# Nanobody changes against a DUF1795 domain-containing protein

The target was a DUF1795 domain-containing protein from Bacillaceae, possibly a single domain of it.

Target sequence: MLDEVDRTNFNVLVESLPEEMTLDEYISLATSNTGFEYLSNENYTVDGQEWNEVVSLNHQEGTKLNQRTFMIGTDVYIFSYASLPENYDKHIEVFESITDSVAIQ

Starting nanobody (the binder), numbered sequentially along the chain: QVQLQESGGGLVQAGGSLRLSCAASGHTSSIPAIGWFRQAPGKEREFVGAIMWRGGSTSYADSVKDRFTISRDNAKNTVYLEMNNLKPEDTAVYYCAADRFSLGLLDVPGQYDYWGQGTQVTVSS

The two are predicted to dock like this:
Amino acid sequence: MLDEVDRTNFNVLVESLPEEMTLDEYISLATSNTGFEYLSNENYTVDGQEWNEVVSLNHQEGTKLNQRTFMIGTDVYIFSYASLPENYDKHIEVFESITDSVAIQ
Amino acid sequence: QVQLQESGGGLVQAGGSLRLSCAASGHTSSIPAIGWFRQAPGKEREFVGAIMWRGGSTSYADSVKDRFTISRDNAKNTVYLEMNNLKPEDTAVYYCAADRFSLGLLDVPGQYDYWGQGTQVTVSS
């Protein structure tokens, strides 16, 4: 019964776009129709690579998400952390450490 | 614009198998992913699984993992949902959907711009 409470997960996906677009254009389009509540949306740089971070609440599933994204050409690399809101702080630093350590090349 | 048409639904006994097809037509060169959803009477549309157009990686809902398989035939612009060991709770209308921009949220219906009309799957005991 209580073992199903921690729904924390992390995944990585690559989406290949049919045409070039900027990271800002992609994020704007991808976040515009989700029904989520967006708490923050910020670009940042790691080792010369531009990333975006969005933090959101998915009210339908009752989850809080952190998604960190960068693009190389038409390939979009999306790192997603999802948890119950009360569990968000438990593992978020691992997610941040992993994504901050991604080597591009 | 993209058009999607599901087929292959029907009545099947519990423990049986069905393969659903999702045929895509129109401007299909820009589809990054195809997702499968289902909706039982009185319930909200539920994610079943998805396949990325490039690379062919798949994702599944926990309730169908190890029983359902998604595959793609690039030459036919068709995605398949192979359902095995079907249970009465799998009874639903099954929809395929095409994503344009997902931010990796393959299980969020709002990320899908194009939807098929659905095909009924009924699993009897």

All structures and binding changes described here were predicted computationally, not observed in an experiment.

## Round 1: L103I and L105T

In the binder's CDR3, L103 packed against target Y26, Q67, T69 and I78, with backbone hydrogen bonds to Y26 and Q67, while L105 rested on target F36. With L103I and L105T applied, predicted binding was reduced relative to the starting design. The variant had no reliable pose. Both new side chains branch close to the backbone and threonine is more polar, so either could have spoiled the fit.

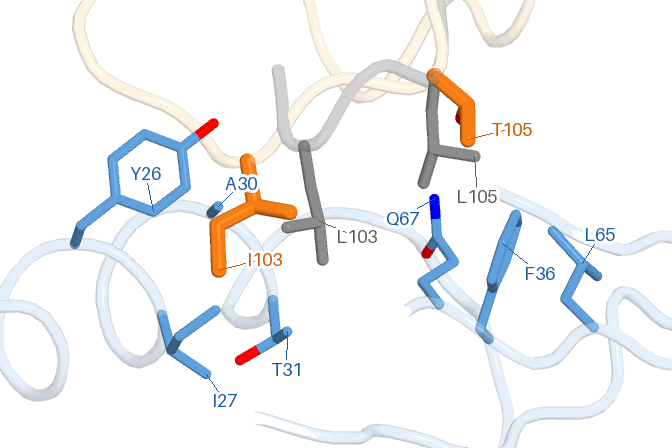
L103I and L105T laid onto the earlier pose near target Y26, F36 and Q67, with old side chains gray, new ones orange and target residues blue. Each close-up shows one of several predicted models, with close polar atoms joined by dashes; a bond that most other predictions lack is treated as absent in the text.

## Round 2: F101L

Binder F101, in CDR3, lay against a hydrophobic patch formed by target L17, M21, Y26, L29 and A30. In the calculation, F101L appeared to compromise binding. Its placement became uncertain, perhaps because leucine is too small to cover the patch as a flat ring does.

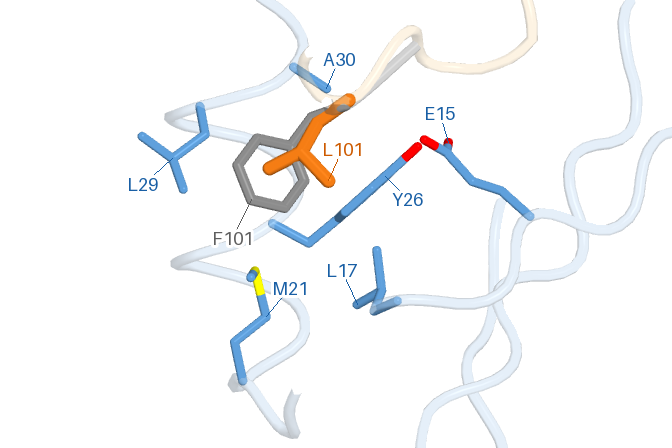
F101L with target L17, M21, Y26, L29 and A30.

## Round 3: L103I and G104V

This round altered binder L103, packed around target Y26 and Q67, and neighboring G104, which grazed target L13 and I78. The sequence containing L103I and G104V was predicted to bind more loosely. No dependable pose emerged. Consecutive beta-branched residues may have strained the loop, though neither change was tested alone.

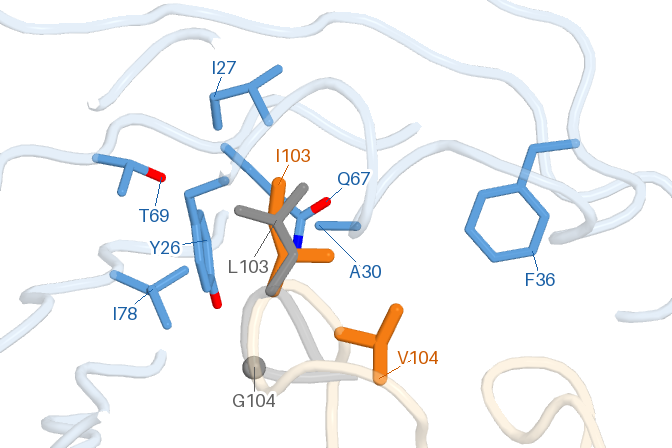
L103I and G104V with target Y26, Q67, T69 and I78.

## Round 4: A33V

Binder A33, in CDR1, had no steady contact with the target. For A33V, the direction of predicted binding was upward, and this became the running best. Valine made no steady contact either, and the backbone hydrogen bond from binder G110 to target N33 disappeared. The contacts did not explain the gain; better packing within the nanobody was one possibility.

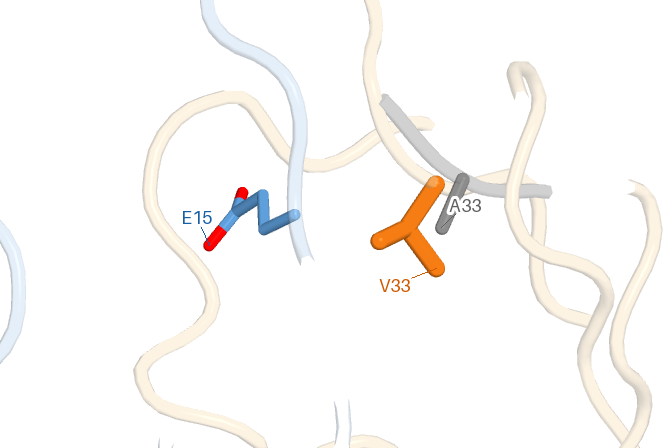
A33V with target E15.

## Round 5: G104F

Binder G104 only brushed L13 and I78 on the target's strands. With G104F applied, predicted binding was sharply reduced. The model could not place the variant with confidence, suggesting that there was no room for a ring or that the loop needed glycine's backbone freedom.

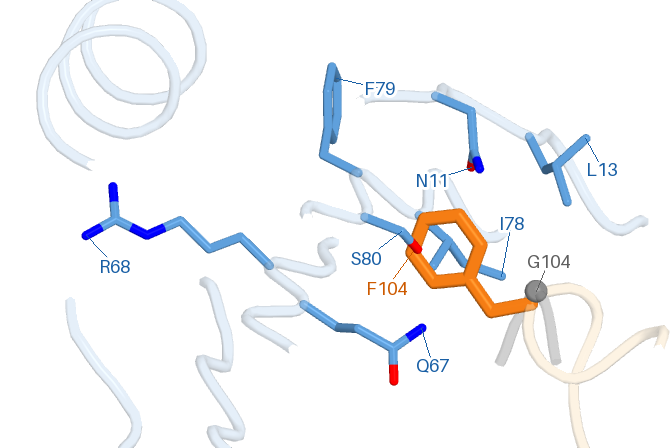
G104F laid onto the earlier pose near target L13, I78 and S80.

## Round 6: D99A and R100L

In CDR3, binder D99 had no steady contact in the running best, though it had sat near the like-charged target E15 in the starting design. Binder R100 skimmed target E15 and L17. In the calculation, D99A with R100L appeared to boost binding greatly, and both were carried forward.

A99 only grazed E15, and L100 only grazed E15 and L17. Elsewhere, binder R54 gained packing on target V14 and a hydrogen bond to S16, binder G110 regained its bond to target N33, and binder L103 lost contact with target T69. Removing an acid near E15 may have eased repulsion, or the uncharged pair may have settled the loop. Neither change could be credited separately.

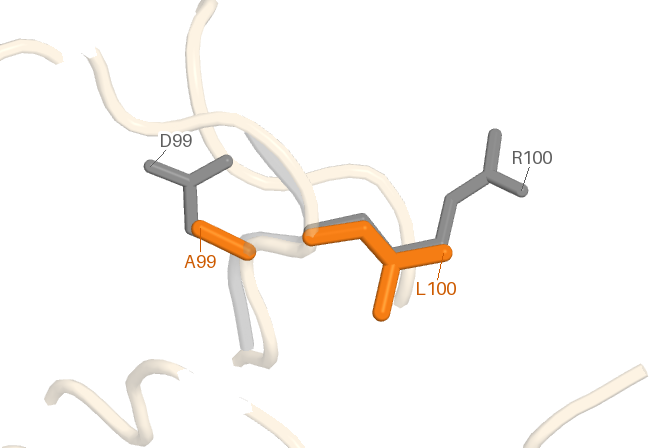
D99A and R100L, with no target residue close enough to be drawn.

## Round 7: L103F

Binder L103 now packed against target Y26, A30, Q67 and I78. The sequence containing L103F was predicted to bind more loosely. Phenylalanine kept those contacts, reached target I27, T31 and V54, and added a backbone hydrogen bond to E15, while binder R54 lost target V14. The extra contacts brought no benefit, possibly because the ring crowded a site better shaped for leucine.

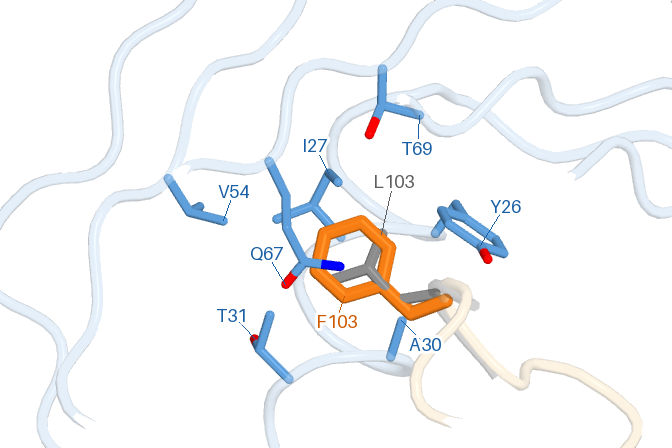
L103F with target Y26, I27, A30, T31, V54 and Q67.

## Round 8: S102G

Binder S102, in CDR3, hydrogen-bonded to target E15 through both backbone and side chain. For S102G, the direction of predicted binding was steeply downward. No well-defined pose remained. Glycine lacks the hydroxyl that met the carboxylate, and it probably also loosened the loop.

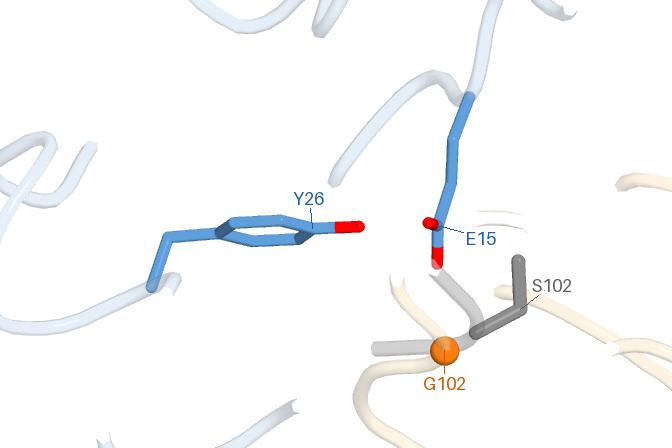
S102G with target E15 and Y26.

## Round 9: P32K and S102P

Binder P32, in CDR1, packed on target E15 and P18, while binder S102 hydrogen-bonded to E15. With P32K and S102P applied, predicted binding was greatly reduced. The binding arrangement was left unresolved. Proline has neither a hydroxyl nor a backbone NH to offer E15, a plausible cause, but the lysine's contribution was unknown.

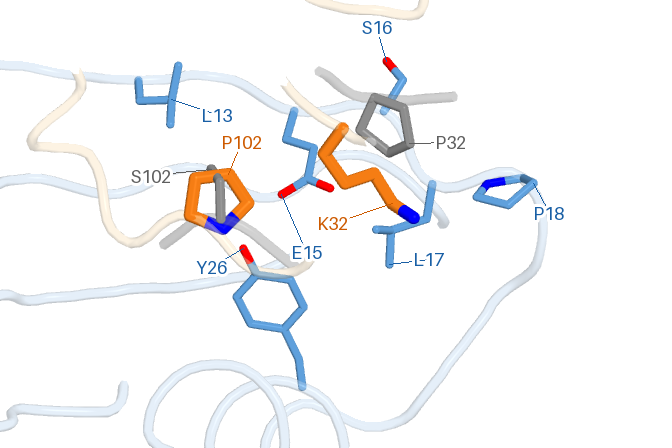
P32K and S102P with target E15, P18 and Y26.

## Round 10: L103P

Binder L103 combined side-chain packing with backbone hydrogen bonds to target Y26 and Q67. In the calculation, L103P appeared to compromise binding severely. It gave no trustworthy pose. Proline likely distorted the hydrogen-bonding backbone while giving up leucine's reach.

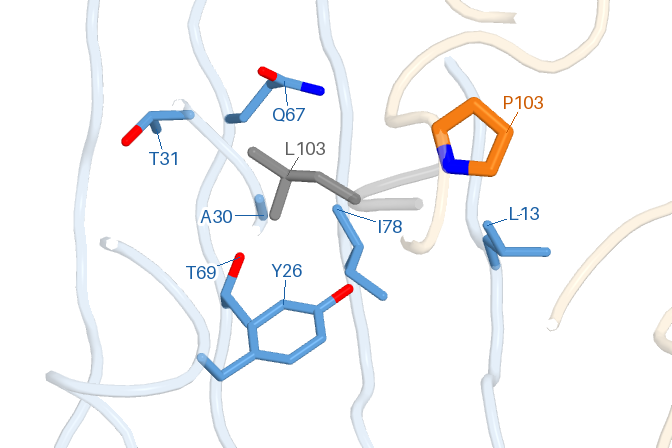
L103P with target Y26, A30, Q67 and I78.

## Round 11: G104D

Binder G104 lay in light contact with the hydrophobic target residues L13 and I78. The sequence containing G104D was predicted to bind far more loosely. Its position on the target was uncertain. Burying a charge would be costly, but since phenylalanine had also fared badly, limited space or a need for glycine's flexibility seemed the broader explanation.

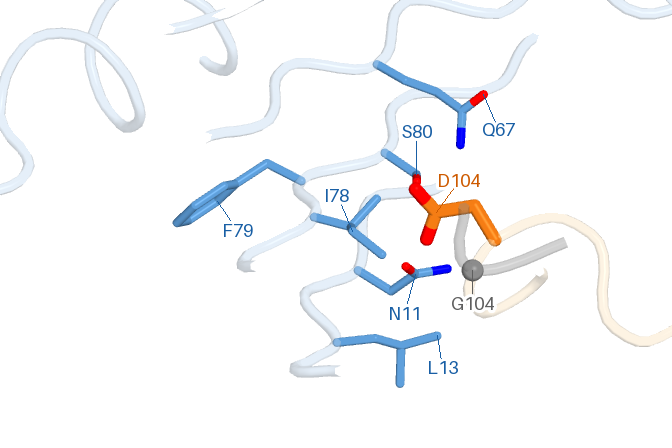
G104D laid onto the earlier pose near target L13, Q67 and I78.

## Round 12: S29F

Binder S29, in CDR1, had no steady partner on the target. For S29F, predicted binding showed no clear movement, and the change was not kept. The ring packed on target P18, but this contact was probably too peripheral to matter.

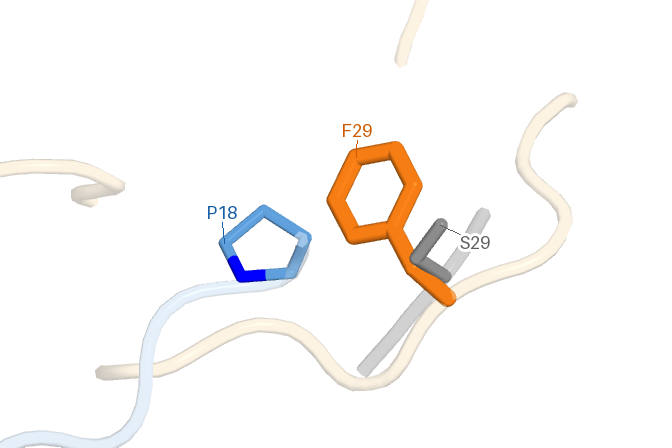
S29F with target P18.

## Round 13: M52N

Binder M52, in CDR2, packed on target L13 and E15. With M52N applied, predicted binding was roughly maintained, and the running best stood. Asparagine touched only L13, and binder L106 lost its own contact with that residue. The lost contacts apparently contributed little.

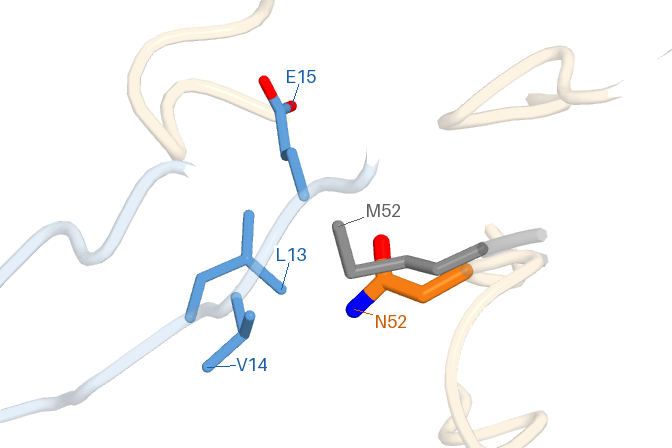
M52N with target L13, V14 and E15.

## Round 14: A99K

Binder A99 made only glancing contact with target E15. In the calculation, A99K appeared to compromise binding heavily. No convincing pose was found, although lysine's charge is opposite to that of E15. The position may have had too little room for a long, charged side chain.

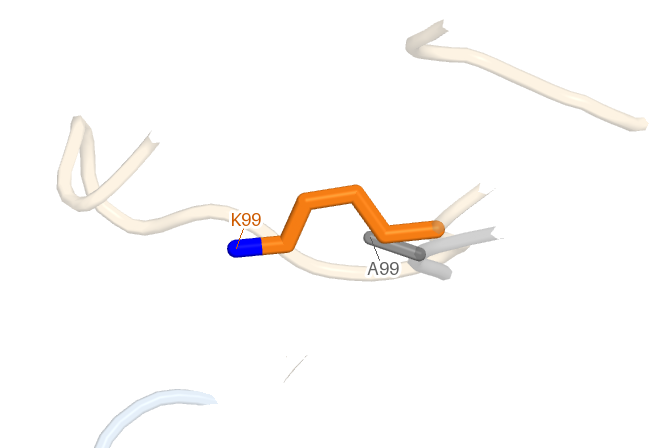
A99K, with no target residue near enough to be drawn.

## Round 15: L105F

Binder L105 packed on target F36 and Q67. The sequence containing L105F was predicted to bind much more loosely. The ring added contacts with target T34 and L65, but binder G110 lost its hydrogen bond to target N33. That bond had been dispensable in round 4, so the likelier cause was extra bulk disturbing the fit of CDR3.

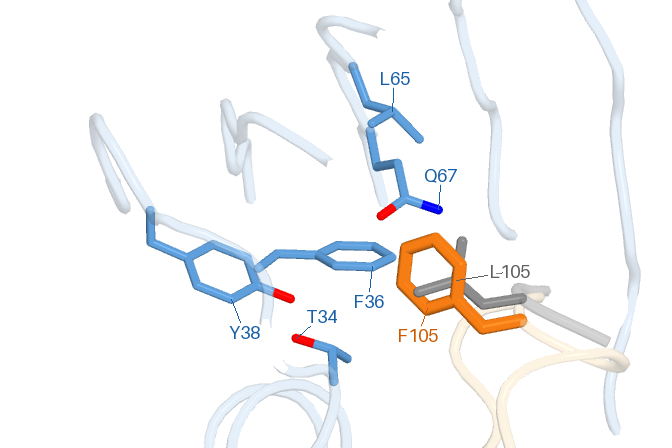
L105F with target T34, F36, L65 and Q67.

## Round 16: R54Y

Binder R54, in CDR2, packed on target V14, hydrogen-bonded to S16 and formed a salt bridge with D75. For R54Y, predicted binding stayed about level, and arginine was retained. Tyrosine kept only the V14 contact. The polar interactions may have been worth little because water competed for them.

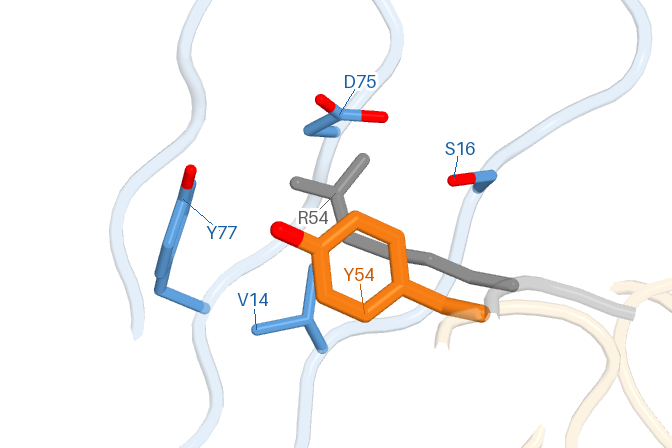
R54Y with target V14, S16 and D75.

## Round 17: S102N

Binder S102 held target E15 through its backbone and hydroxyl. With S102N applied, predicted binding was strongly reduced. Asparagine merely brushed target E15, Y26 and A30. Binder L103 regained target T69, but binder R54 lost V14 and S16, and binder G110 lost N33. Polarity alone seemed insufficient: the longer amide probably could not reproduce serine's hydrogen-bond geometry.

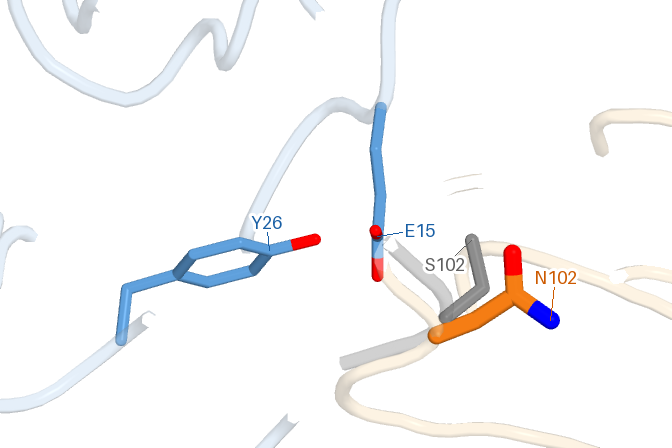
S102N with target E15 and Y26.

## Round 18: P32S

Binder P32 rested against target E15 and P18. In the calculation, P32S appeared to boost binding, and it joined the running best. Serine gave up P18 but kept the packing on E15 and added a hydrogen bond to it. Binder R54 shifted, trading its earlier contacts with target V14, S16 and D75 for a hydrogen bond to the S16 backbone and packing on L17 and P18. Another donor for the E15 carboxylate was a likely source of the gain.

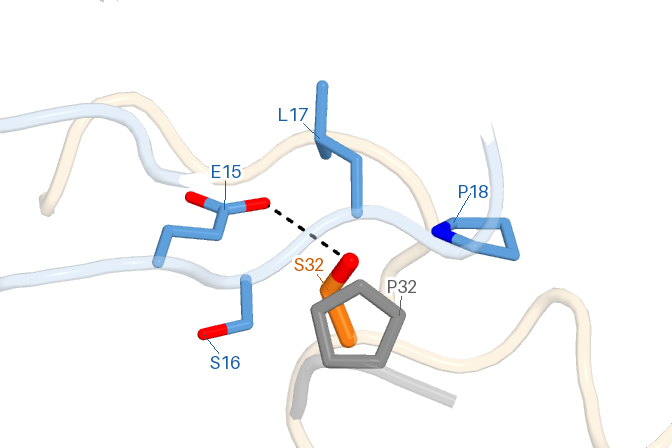
P32S with target E15, S16, L17 and P18.

## Round 19: F101N

Binder F101 still covered target L17, M21, Y26, L29 and A30. The sequence containing F101N was predicted to bind more loosely and was not kept. Asparagine reached only Y26, L29 and A30. Binder R54 also lost target L17, while binder L103 picked up target A30. As with leucine, a smaller side chain probably left the patch underfilled.

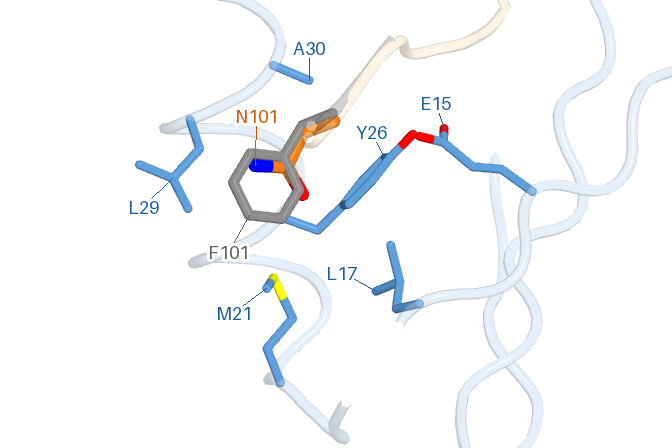
F101N with target L17, M21, Y26, L29 and A30.

## The final design

The overall best carried P32S, A33V, D99A and R100L. It had a confidently modelled interface and was predicted to bind far better than the starting design.

Final sequence: QVQLQESGGGLVQAGGSLRLSCAASGHTSSISVIGWFRQAPGKEREFVGAIMWRGGSTSYADSVKDRFTISRDNAKNTVYLEMNNLKPEDTAVYYCAAALFSLGLLDVPGQYDYWGQGTQVTVSS

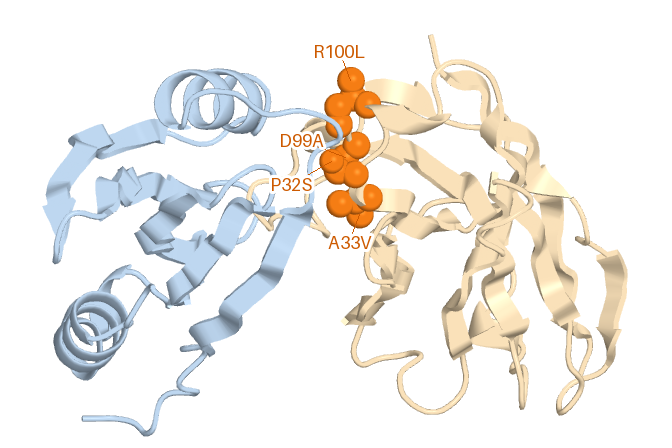
The final complex, with the target pale blue, the binder pale orange and the side chains that differ from the start as orange spheres.

## What this target wants from a binder

The predictions favored a closely fitted CDR3, with binder positions 101 to 105 carrying the interface. They preferred phenylalanine at 101 over the target's L17, M21, Y26, L29 and A30 patch, and serine at 102 to hydrogen-bond with target E15. They also preferred leucine at 103 against target Y26, Q67 and I78, glycine at 104, and leucine at 105 against target F36.

Around that core, they favored another serine for target E15 at binder position 32, valine at 33, and the uncharged pair A99 and L100. Binder positions 29, 52 and 54 each tolerated the substitution tried, without a predicted gain.

The predictions argued against shrinking binder F101, replacing S102 or G104, and placing proline at 103 or lysine at 99. They also disfavored phenylalanine at 103 or 105, where the larger side chain touched more of the target yet weakened predicted binding.